# Designing a minibinder for a Gordonia helix-turn-helix protein

The target is an HTH cro/C1-type domain-containing protein from Gordonia, possibly just one domain of it: MVVSTHPRAPIEYVAAGVWPEAALRDDAPIQVQAAQLFARNLRAALDAEGIGLRTLATRVGVNHATISRALAGLRFCDAATLARLEAGLDTALWPTYETTIGYRTPTN

The starting design is a 90-residue minibinder: DDDDDDYYLELFDGDINFLFFKVKKKDKKKIKKLIEKLKKYLKKKGIKNVYFSLIDDKDDEDYIEVAFLIDKKVFKKYKKDIEKIIEKNQ

Folding the sequences together gives this model.
Amino acid sequence: MVVSTHPRAPIEYVAAGVWPEAALRDDAPIQVQAAQLFARNLRAALDAEGIGLRTLATRVGVNHATISRALAGLRFCDAATLARLEAGLDTALWPTYETTIGYRTPTN
Amino acid sequence: DDDDDDYYLELFDGDINFLFFKVKKKDKKKIKKLIEKLKKYLKKKGIKNVYFSLIDDKDDEDYIEVAFLIDKKVFKKYKKDIEKIIEKNQ
């Protein structure tokens, strides 16, 4: 028998408050922690350039809804979309492994 | 007078139990109160797995979009009350 899994969206790991500013549950996996940092970085990049989601979507050739769902923690941003977003904003958005673990599980 | 045209509900995408609604940016302070009222109502019904995200899109001059993650069956069961809370508290 194949065990069916129902993956939780990143936003479902919020402990209290509103995604992505809120703290995550202690059991939030690394990819959710990275997605939270991505969402914060994307907001910061949009603010720094003074543009909105529709302007970004048009610039990079990505559906506006795809960006908004990734930003809201409803879905993970796929690698192809991520590459387009980073190129379009000329900045890194997805955290490195080292940045992610330093943020949530500090190394020695 | 002008509260009914300030927002709308976007119903569920079949893979994920979520919807979007819009709140006027002039009413930004009311969004947290609205979210708390929704959580309180649903908690009284035994529903605690609800989640929110705010999307403040600079290309939208008038509205902030609220992502509201809720189980599809729960939303259908309490739809009228949820919509009323959203409409009255924007």
């Amino acid at each position: 028998m194949v065990v069916s899994t129902h993956p939780r969206a990143p936003i479902e790991y919020v402990a209290a408050g509103v995604w992505p500013e809120a703290a995550l549950r202690d059991d939030a996996p690394i990819q959710v922690q990275a997605a939270q940092l991505f969402a914060r970085n994307l907001r910061a990049a949009l603010d720094a350039e003074g543009i909105g989601l529709r302007t970004l979507a048009t610039r990079v050739g990505v559906n506006h809804a795809t960006i908004s769902r990734a930003l809201a923690g409803l879905r993970f941003c796929d690698a192809a979309t991520l590459a387009r977003l980073e190129a379009g904003l000329d900045t890194a958005l997805w955290p490195t492994y080292e940045t992610t673990i330093g943020y949530r599980t500090p190394t020695n | 007078d002008d509260d009914d045209d300030d927002y709308y509900l976007e119903l569920f995408d079949g893979d994920i139990n979520f919807l979007f609604f819009k709140v006027k940016k002039k009413d930004k302070k009311k969004i947290k109160k609205l979210i708390e009222k929704l959580k309180k109502y649903l908690k009284k019904k035994g529903i605690k797995n609800v989640y929110f995200s705010l999307i403040d899109d600079k290309d939208d001059e008038d509205y902030i979009e609220v992502a509201f993650l809720i189980d599809k069956k729960v939303f259908k069961k309490y739809k009228k009350d949820i919509e009323k809370i959203i409409e009255k508290n924007q």

The site spans the target's early loops and helix from His6 to Trp19, the stretch from Arg43 to Thr55, and the region from His64 to Arg75. Every structure and effect on binding here is computed, a plausible estimate rather than a measurement.

Each candidate makes one or two replacements in the running best and is compared with it. Replacements are always in the binder.

## The third strand and the loop after it

Q: What happens on changing aspartate 57 to phenylalanine?

A: The candidate is a poorer predicted binder. Loop residue Asp57 lies against target Gly52 and Leu53 and hydrogen-bonds to the Leu53 backbone. Phe57 still engages Leu53 and reaches target Ser68, but leaves Gly52, while binder Asp59 loses its bond to the target's Thr55 side chain. The ring may disturb the seating of this polar loop.

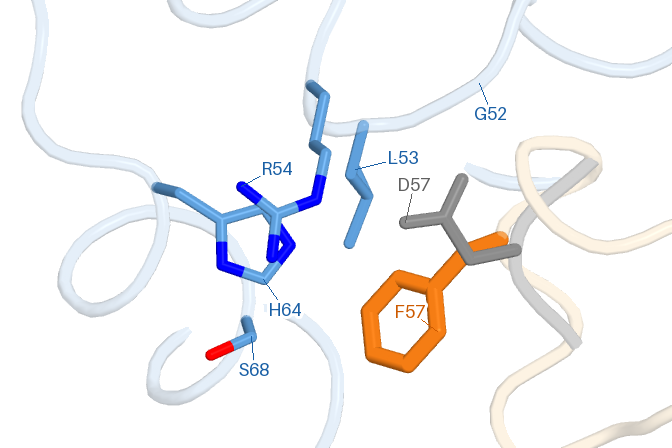
Aspartate 57 to phenylalanine near target Gly52, Leu53, Arg54, His64 and Ser68, with the old side chain gray, the new one orange and target residues blue. In every panel, a dashed line is a polar contact in that particular model; the discussion ignores those that don't recur across predictions.

Q: And aspartate 59 to serine, in the same loop?

A: This is predicted to weaken binding greatly. Asp59 hydrogen-bonds to the backbone of target Arg54 and Thr55 and to the Thr55 side chain, whereas serine only grazes the area. A carboxylate suits the exposed amide groups at the start of a helix, and a short, neutral hydroxyl is probably a poor substitute.

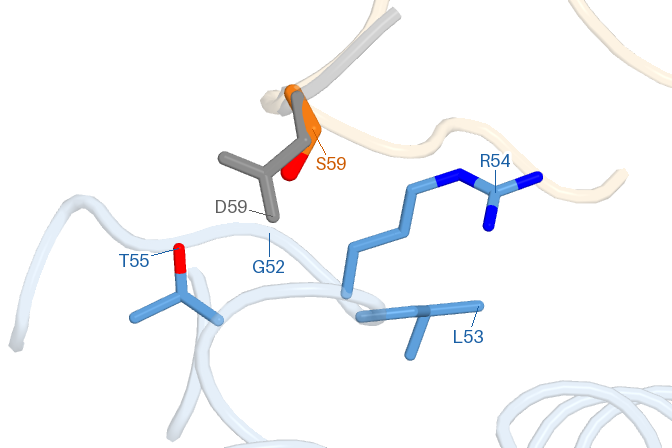
Aspartate 59 to serine beside target Gly52, Leu53, Arg54 and Thr55.

Q: How does phenylalanine 52 to leucine fare together with leucine 54 to valine?

A: The pair makes a much poorer predicted binder. Both sit in the third strand. Position 52 loses its backbone pairing with target Trp19, and Val54 keeps the backbone bond to target Arg43 but no longer rests on target Val18. Either loss could be responsible.

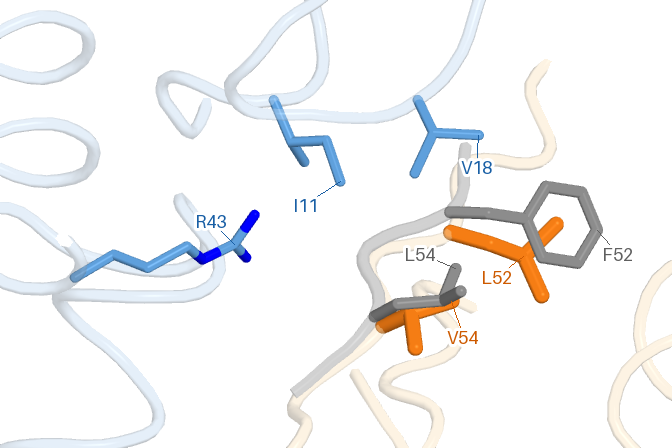
Phenylalanine 52 to leucine and leucine 54 to valine, with target Ile11, Val18 and Arg43.

Q: What about leucine 54 to isoleucine alone?

A: It is predicted to strengthen binding, and this candidate becomes the running best. Ile54 meets target Val18 and Arg43 just as leucine does, so the contacts do not explain the gain. Possibly its beta-branched side chain favors the strand while staying long enough to reach Val18.

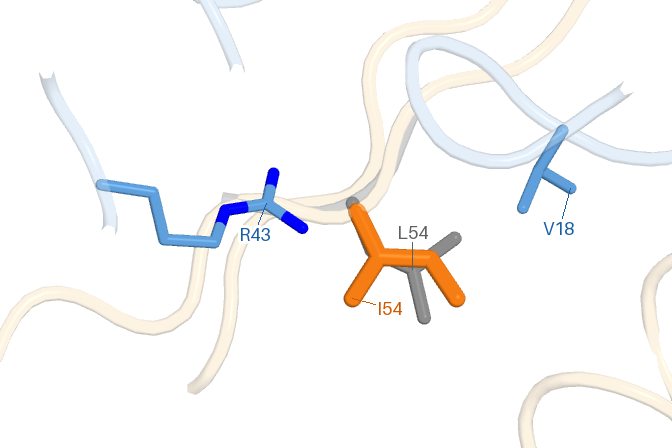
Leucine 54 to isoleucine next to target Val18 and Arg43.

## The binder's sheet and a flanking loop

Q: What follows from changing phenylalanine 12 to isoleucine?

A: Predicted binding weakens. In this loop, Phe12 has no consistent target partner, and Ile12 merely brushes target Leu74 and Arg75. The contacts offer no clear reason.

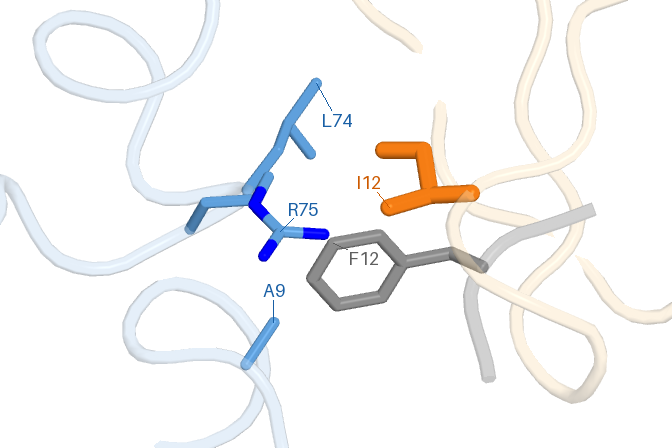
Phenylalanine 12 to isoleucine near target Ala9, Leu74 and Arg75.

Q: Does valine 23 to isoleucine matter?

A: Predicted binding is essentially unchanged, and Val23 stays. Neither side chain holds a contact with the target from this second-strand position, so the extra carbon seems to have little to act on.

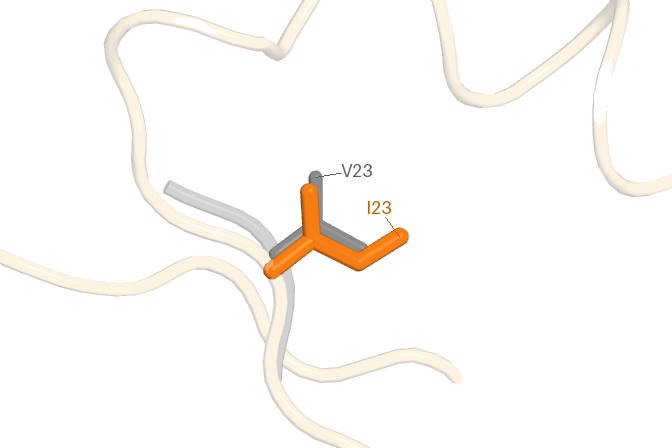
Valine 23 to isoleucine, with no target residue near enough to draw.

Q: What is the effect of glutamate 10 to proline with phenylalanine 52 to aspartate?

A: The result is a far poorer predicted binder. First-strand position 10 has no lasting target contact with either residue. Asp52 loses the backbone pairing with target Trp19, and binder Ser53 lets go of Trp19 too, despite added contacts at binder positions 55, 57 and 59. Aspartate and proline both tend to disfavor strands, so either could contribute.

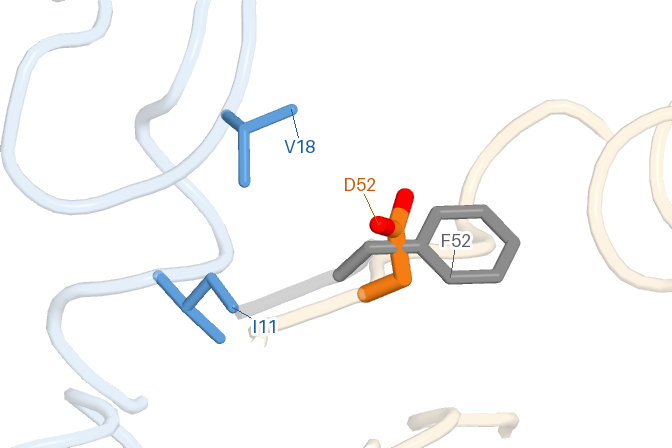
Phenylalanine 52 to aspartate near target Ile11 and Val18.

Q: What comes of serine 53 to isoleucine, in the third strand?

A: Binding is predicted to weaken sharply. Ser53 nestles against target Trp19 and Ala72 and hydrogen-bonds to the Trp19 backbone. Isoleucine has no hydroxyl for that bond and leans on target Ile11 and Ala72 instead. The binder shifts, and its Tyr51 leaves target Glu12, suggesting that this spot needs something small and polar.

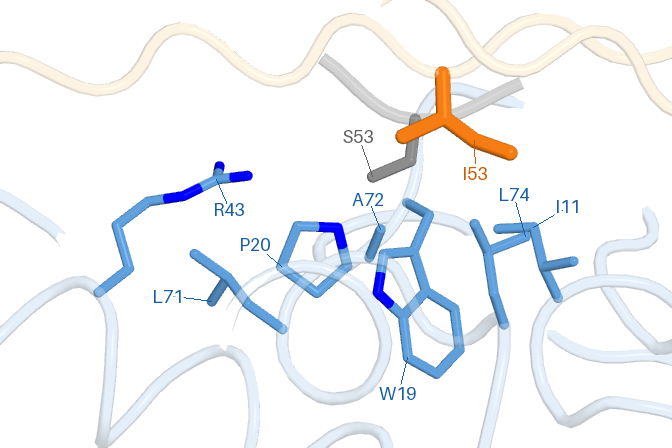
Serine 53 to isoleucine among target Ile11, Trp19, Arg43, Ala72 and Leu74.

Q: How do tyrosine 51 to isoleucine and leucine 69 to methionine do together?

A: They give a poorer predicted binder. Third-strand Tyr51 covers target Ile11 and Glu12 and bonds to the Glu12 backbone; Ile51 loses that bond and contacts target Ile11 and Val14. In the fourth strand, Met69 keeps target Glu12 but drops target Leu74. New backbone pairing with target Gly17 appears as binder Ser53 loses its Trp19 bond. Neither replacement can be singled out.

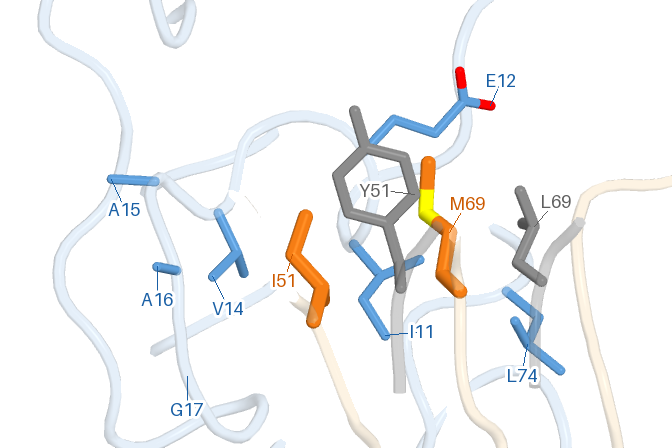
Tyrosine 51 to isoleucine and leucine 69 to methionine, with target Ile11, Glu12, Val14, Gly17 and Leu74.

Q: What does isoleucine 16 to valine do?

A: It leaves predicted binding about level and is not adopted here. This second-strand position makes no regular target contact before or after, which fits the lack of effect.

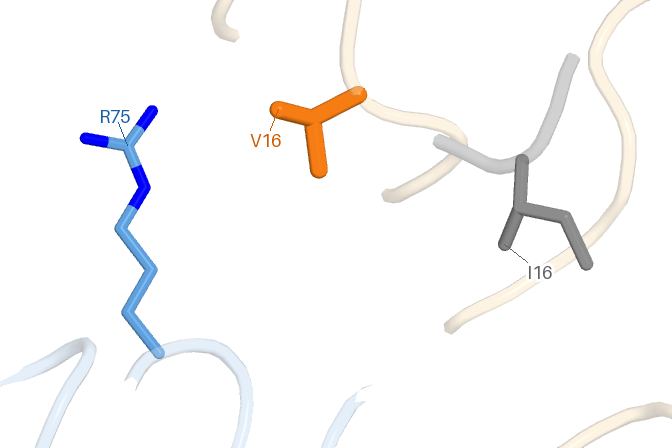
Isoleucine 16 to valine near target Arg75, with the old binder overlaid on the new pose.

Q: And leucine 69 to valine?

A: This is a better predicted binder and becomes the running best, carrying Ile54 and Val69. Leu69 contacts target Glu12 and Leu74, whereas Val69 sits on target Ile11, and binder Ile16 now reaches Glu12. The shorter, strand-friendly side chain may let the sheet settle more comfortably against this part of the target.

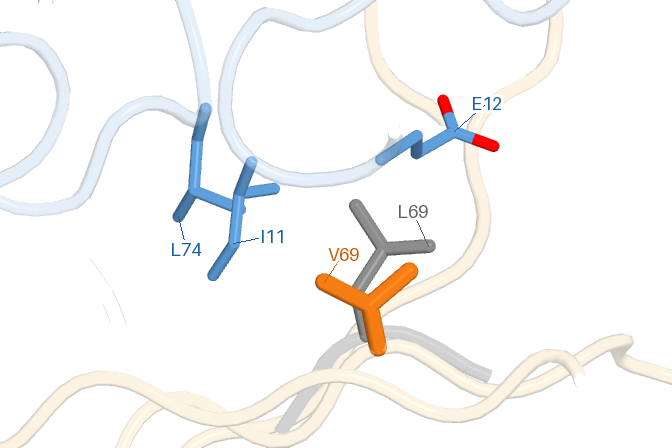
Leucine 69 to valine with target Ile11, Glu12 and Leu74.

## The binder's helices and strands

Q: What results from phenylalanine 18 to tyrosine with lysine 72 to glutamate?

A: Predicted binding stays much the same, and neither is kept. Second-strand Tyr18 retains the contact with target Leu74 and adds a hydrogen bond to target Arg69, while position 72, in the second helix, stays out of contact. Binder Asp15 gains a salt bridge to target Arg75, but binder Glu10 loses one to Arg69 and binder Phe12 leaves both arginines. These changes may cancel.

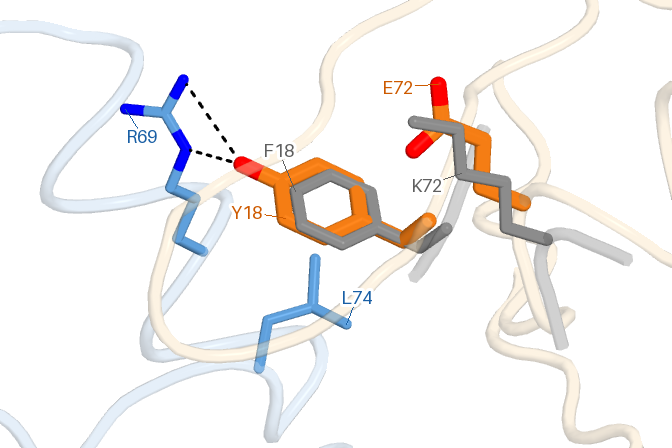
Phenylalanine 18 to tyrosine and lysine 72 to glutamate, with target Arg69 and Leu74.

Q: What if isoleucine 16 to valine is paired with isoleucine 35 to valine?

A: Together they are predicted to strengthen binding, and both join the running best. Val16 keeps the contact with target Glu12, while first-helix position 35 gives up a faint touch on target Val18. Elsewhere, binder Glu10 and Leu11 gain a salt bridge and a backbone hydrogen bond, respectively, to target Arg75, and binder Phe12 moves from the arginines to target Pro7. The benefit may be indirect. Val16 alone was neutral, but that was before Val69, so credit cannot be assigned.

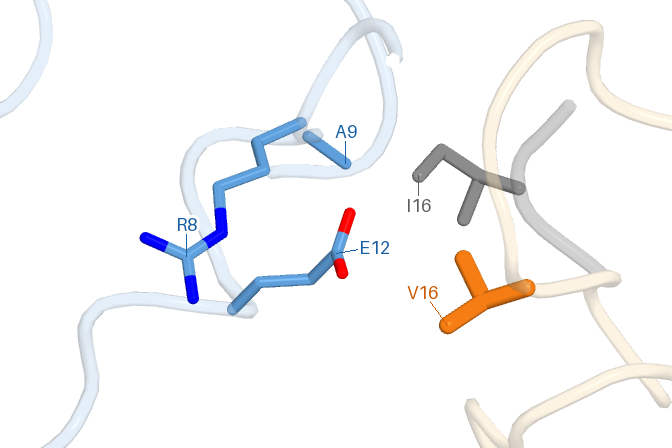
Isoleucine 16 to valine near target Arg8, Ala9 and Glu12.

Q: How does tyrosine 51 to alanine fare?

A: The candidate is a poorer predicted binder. Ala51 touches target Ile11 and Val14 but loses both the packing and the hydrogen bond at target Glu12. As with Ile51, the strand pairs with target Gly17, and here binder Glu10 and Leu11 also release target Arg75. Tyrosine probably helps hold the sheet in position.

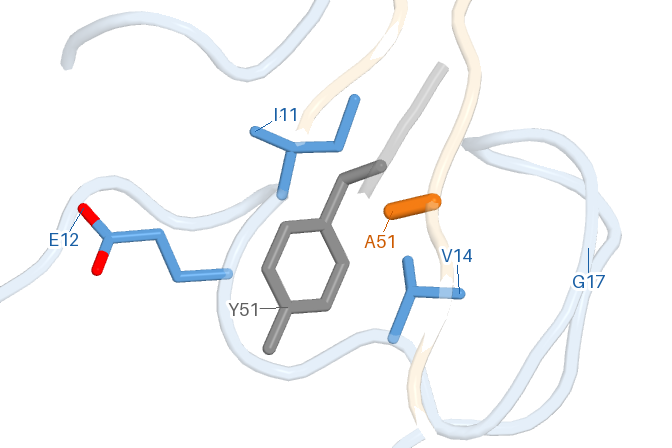
Tyrosine 51 to alanine with target Ile11, Glu12, Val14 and Gly17.

Q: What about valine 16 to glutamate with tyrosine 51 to phenylalanine?

A: This combination is predicted to weaken binding. Phe51 still covers target Ile11 and Glu12 but lacks the hydroxyl to bond to the Glu12 backbone. Glu16 loses contact with Glu12, perhaps through charge repulsion, and binder Glu10 loses its bridges to target Arg69 and Arg75. Every replacement at 51 sacrifices the same hydrogen bond, though Glu16 may share the blame here.

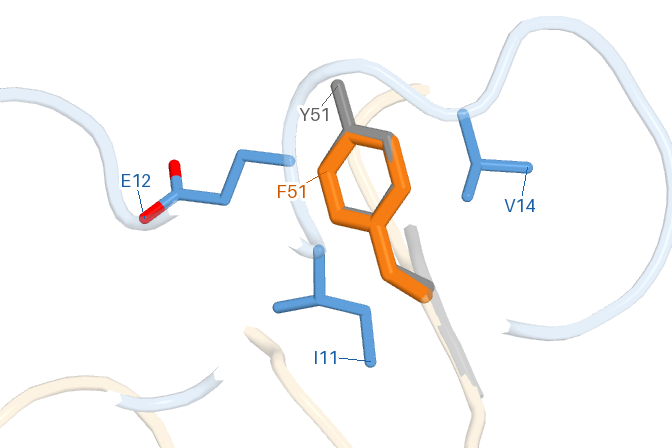
Tyrosine 51 to phenylalanine beside target Ile11, Glu12 and Val14.

## The third and fourth strands and their linking loop

Q: What happens with aspartate 59 to alanine?

A: It makes a much poorer predicted binder. Asp59 bonds to the backbone of target Gly52, Arg54 and Thr55 and to the Thr55 side chain. Alanine only skims Gly52 and Arg54, and binder Lys58 slips off target Gly50. Together with the serine result, this points to the carboxylate as the loop's anchor.

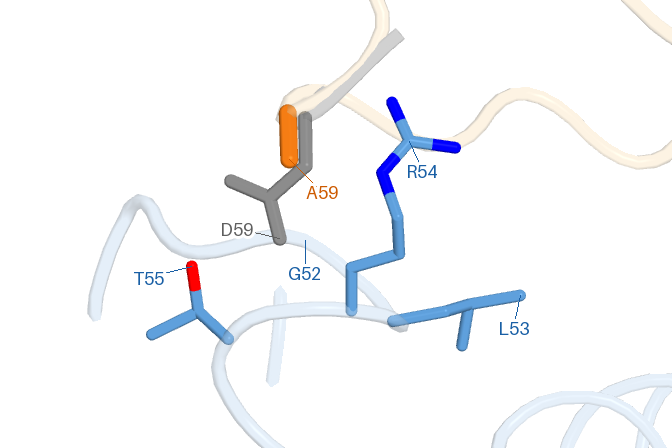
Aspartate 59 to alanine beside target Gly52, Leu53, Arg54 and Thr55.

Q: And serine 53 to methionine?

A: Predicted binding is far weaker. Met53 contacts target Ile11, Trp19 and Ala72 but loses serine's bond to the Trp19 backbone. The binder shifts, with its Leu11 leaving target Arg75 and its Phe12 leaving target Pro7 and Arg8. Flexible methionine seems to fit no better than branched isoleucine.

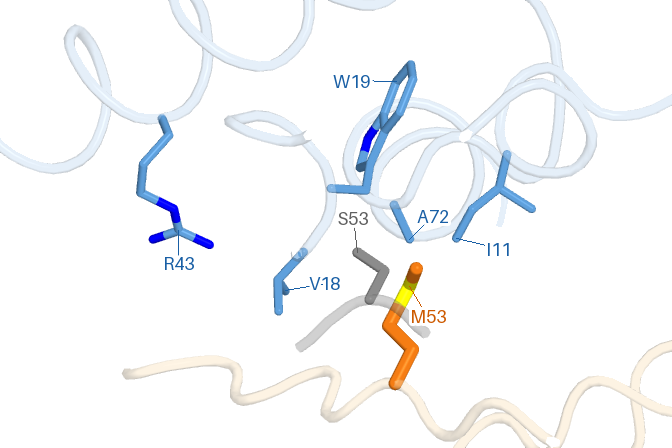
Serine 53 to methionine among target Ile11, Val18, Trp19, Arg43 and Ala72.

Q: What comes of isoleucine 54 to tryptophan with alanine 67 to isoleucine?

A: The pair is predicted to weaken binding greatly. Trp54 stays on target Val18 but loses the backbone bond to target Arg43. Fourth-strand Ala67 hardly reaches target Leu74, whereas Ile67 presses on Leu74 and Ala72, and binder Ile55 moves from Ala72 to target Ser68. Crowding from either larger side chain could explain the result.

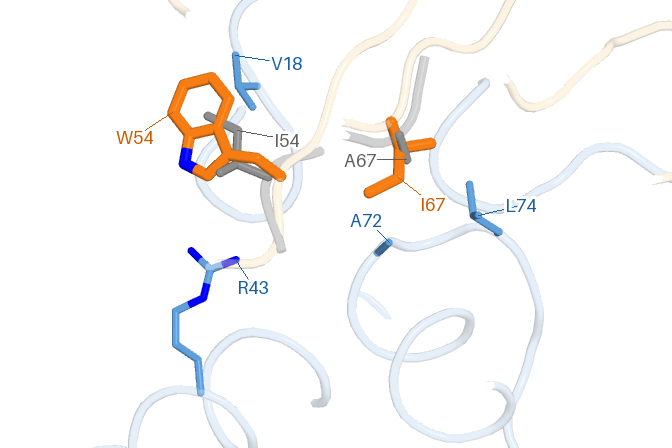
Isoleucine 54 to tryptophan and alanine 67 to isoleucine, with target Val18, Arg43, Ala72 and Leu74.

## What this target wants from a binder

The best design overall carries isoleucine 16 to valine, isoleucine 35 to valine, leucine 54 to isoleucine and leucine 69 to valine. It is a far better predicted binder than the start, and its interface is modelled with confidence.

Final design: DDDDDDYYLELFDGDVNFLFFKVKKKDKKKIKKLVEKLKKYLKKKGIKNVYFSIIDDKDDEDYIEVAFVIDKKVFKKYKKDIEKIIEKNQ

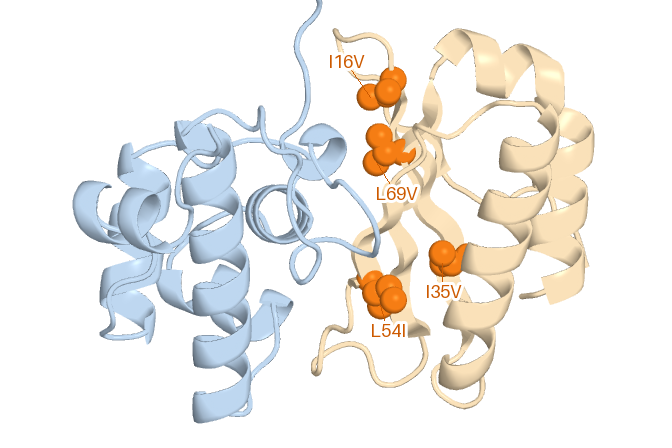
The final complex, with the target pale blue, the binder pale orange and the side chains that differ from the start as orange spheres.

The predictions favor a binder whose third strand and following loop carry the interface. Binder Asp59 supplies a carboxylate for target Gly52, Arg54 and Thr55, flanked by Asp57 at target Leu53 and Arg54 and by Lys58 bridging to target Asp47. In the strand, Tyr51 offers a ring and hydroxyl to target Ile11 and Glu12, Phe52 and the small, polar Ser53 bond to the target's Trp19 backbone, and the medium-sized, branched Ile54 rests on target Val18.

Around this core, the predictions favor compact valine at 69 against target Ile11, and valines at 16 and 35 as a pair. In the final model, binder Phe18 and Phe20 cover target Leu74, Phe12 lies along target Pro7 to Ala9, and Glu10 pairs with target Arg69 and Arg75, although the individual worth of most of these contacts is untested.

The predictions argue against shortening Asp59 or Tyr51, putting large hydrophobic residues at 53 or 57, and placing isoleucine at 12. More tentatively, because the evidence comes from paired replacements, they discourage replacing Phe52, adding bulk at 54 and 67, or putting an acid at 16.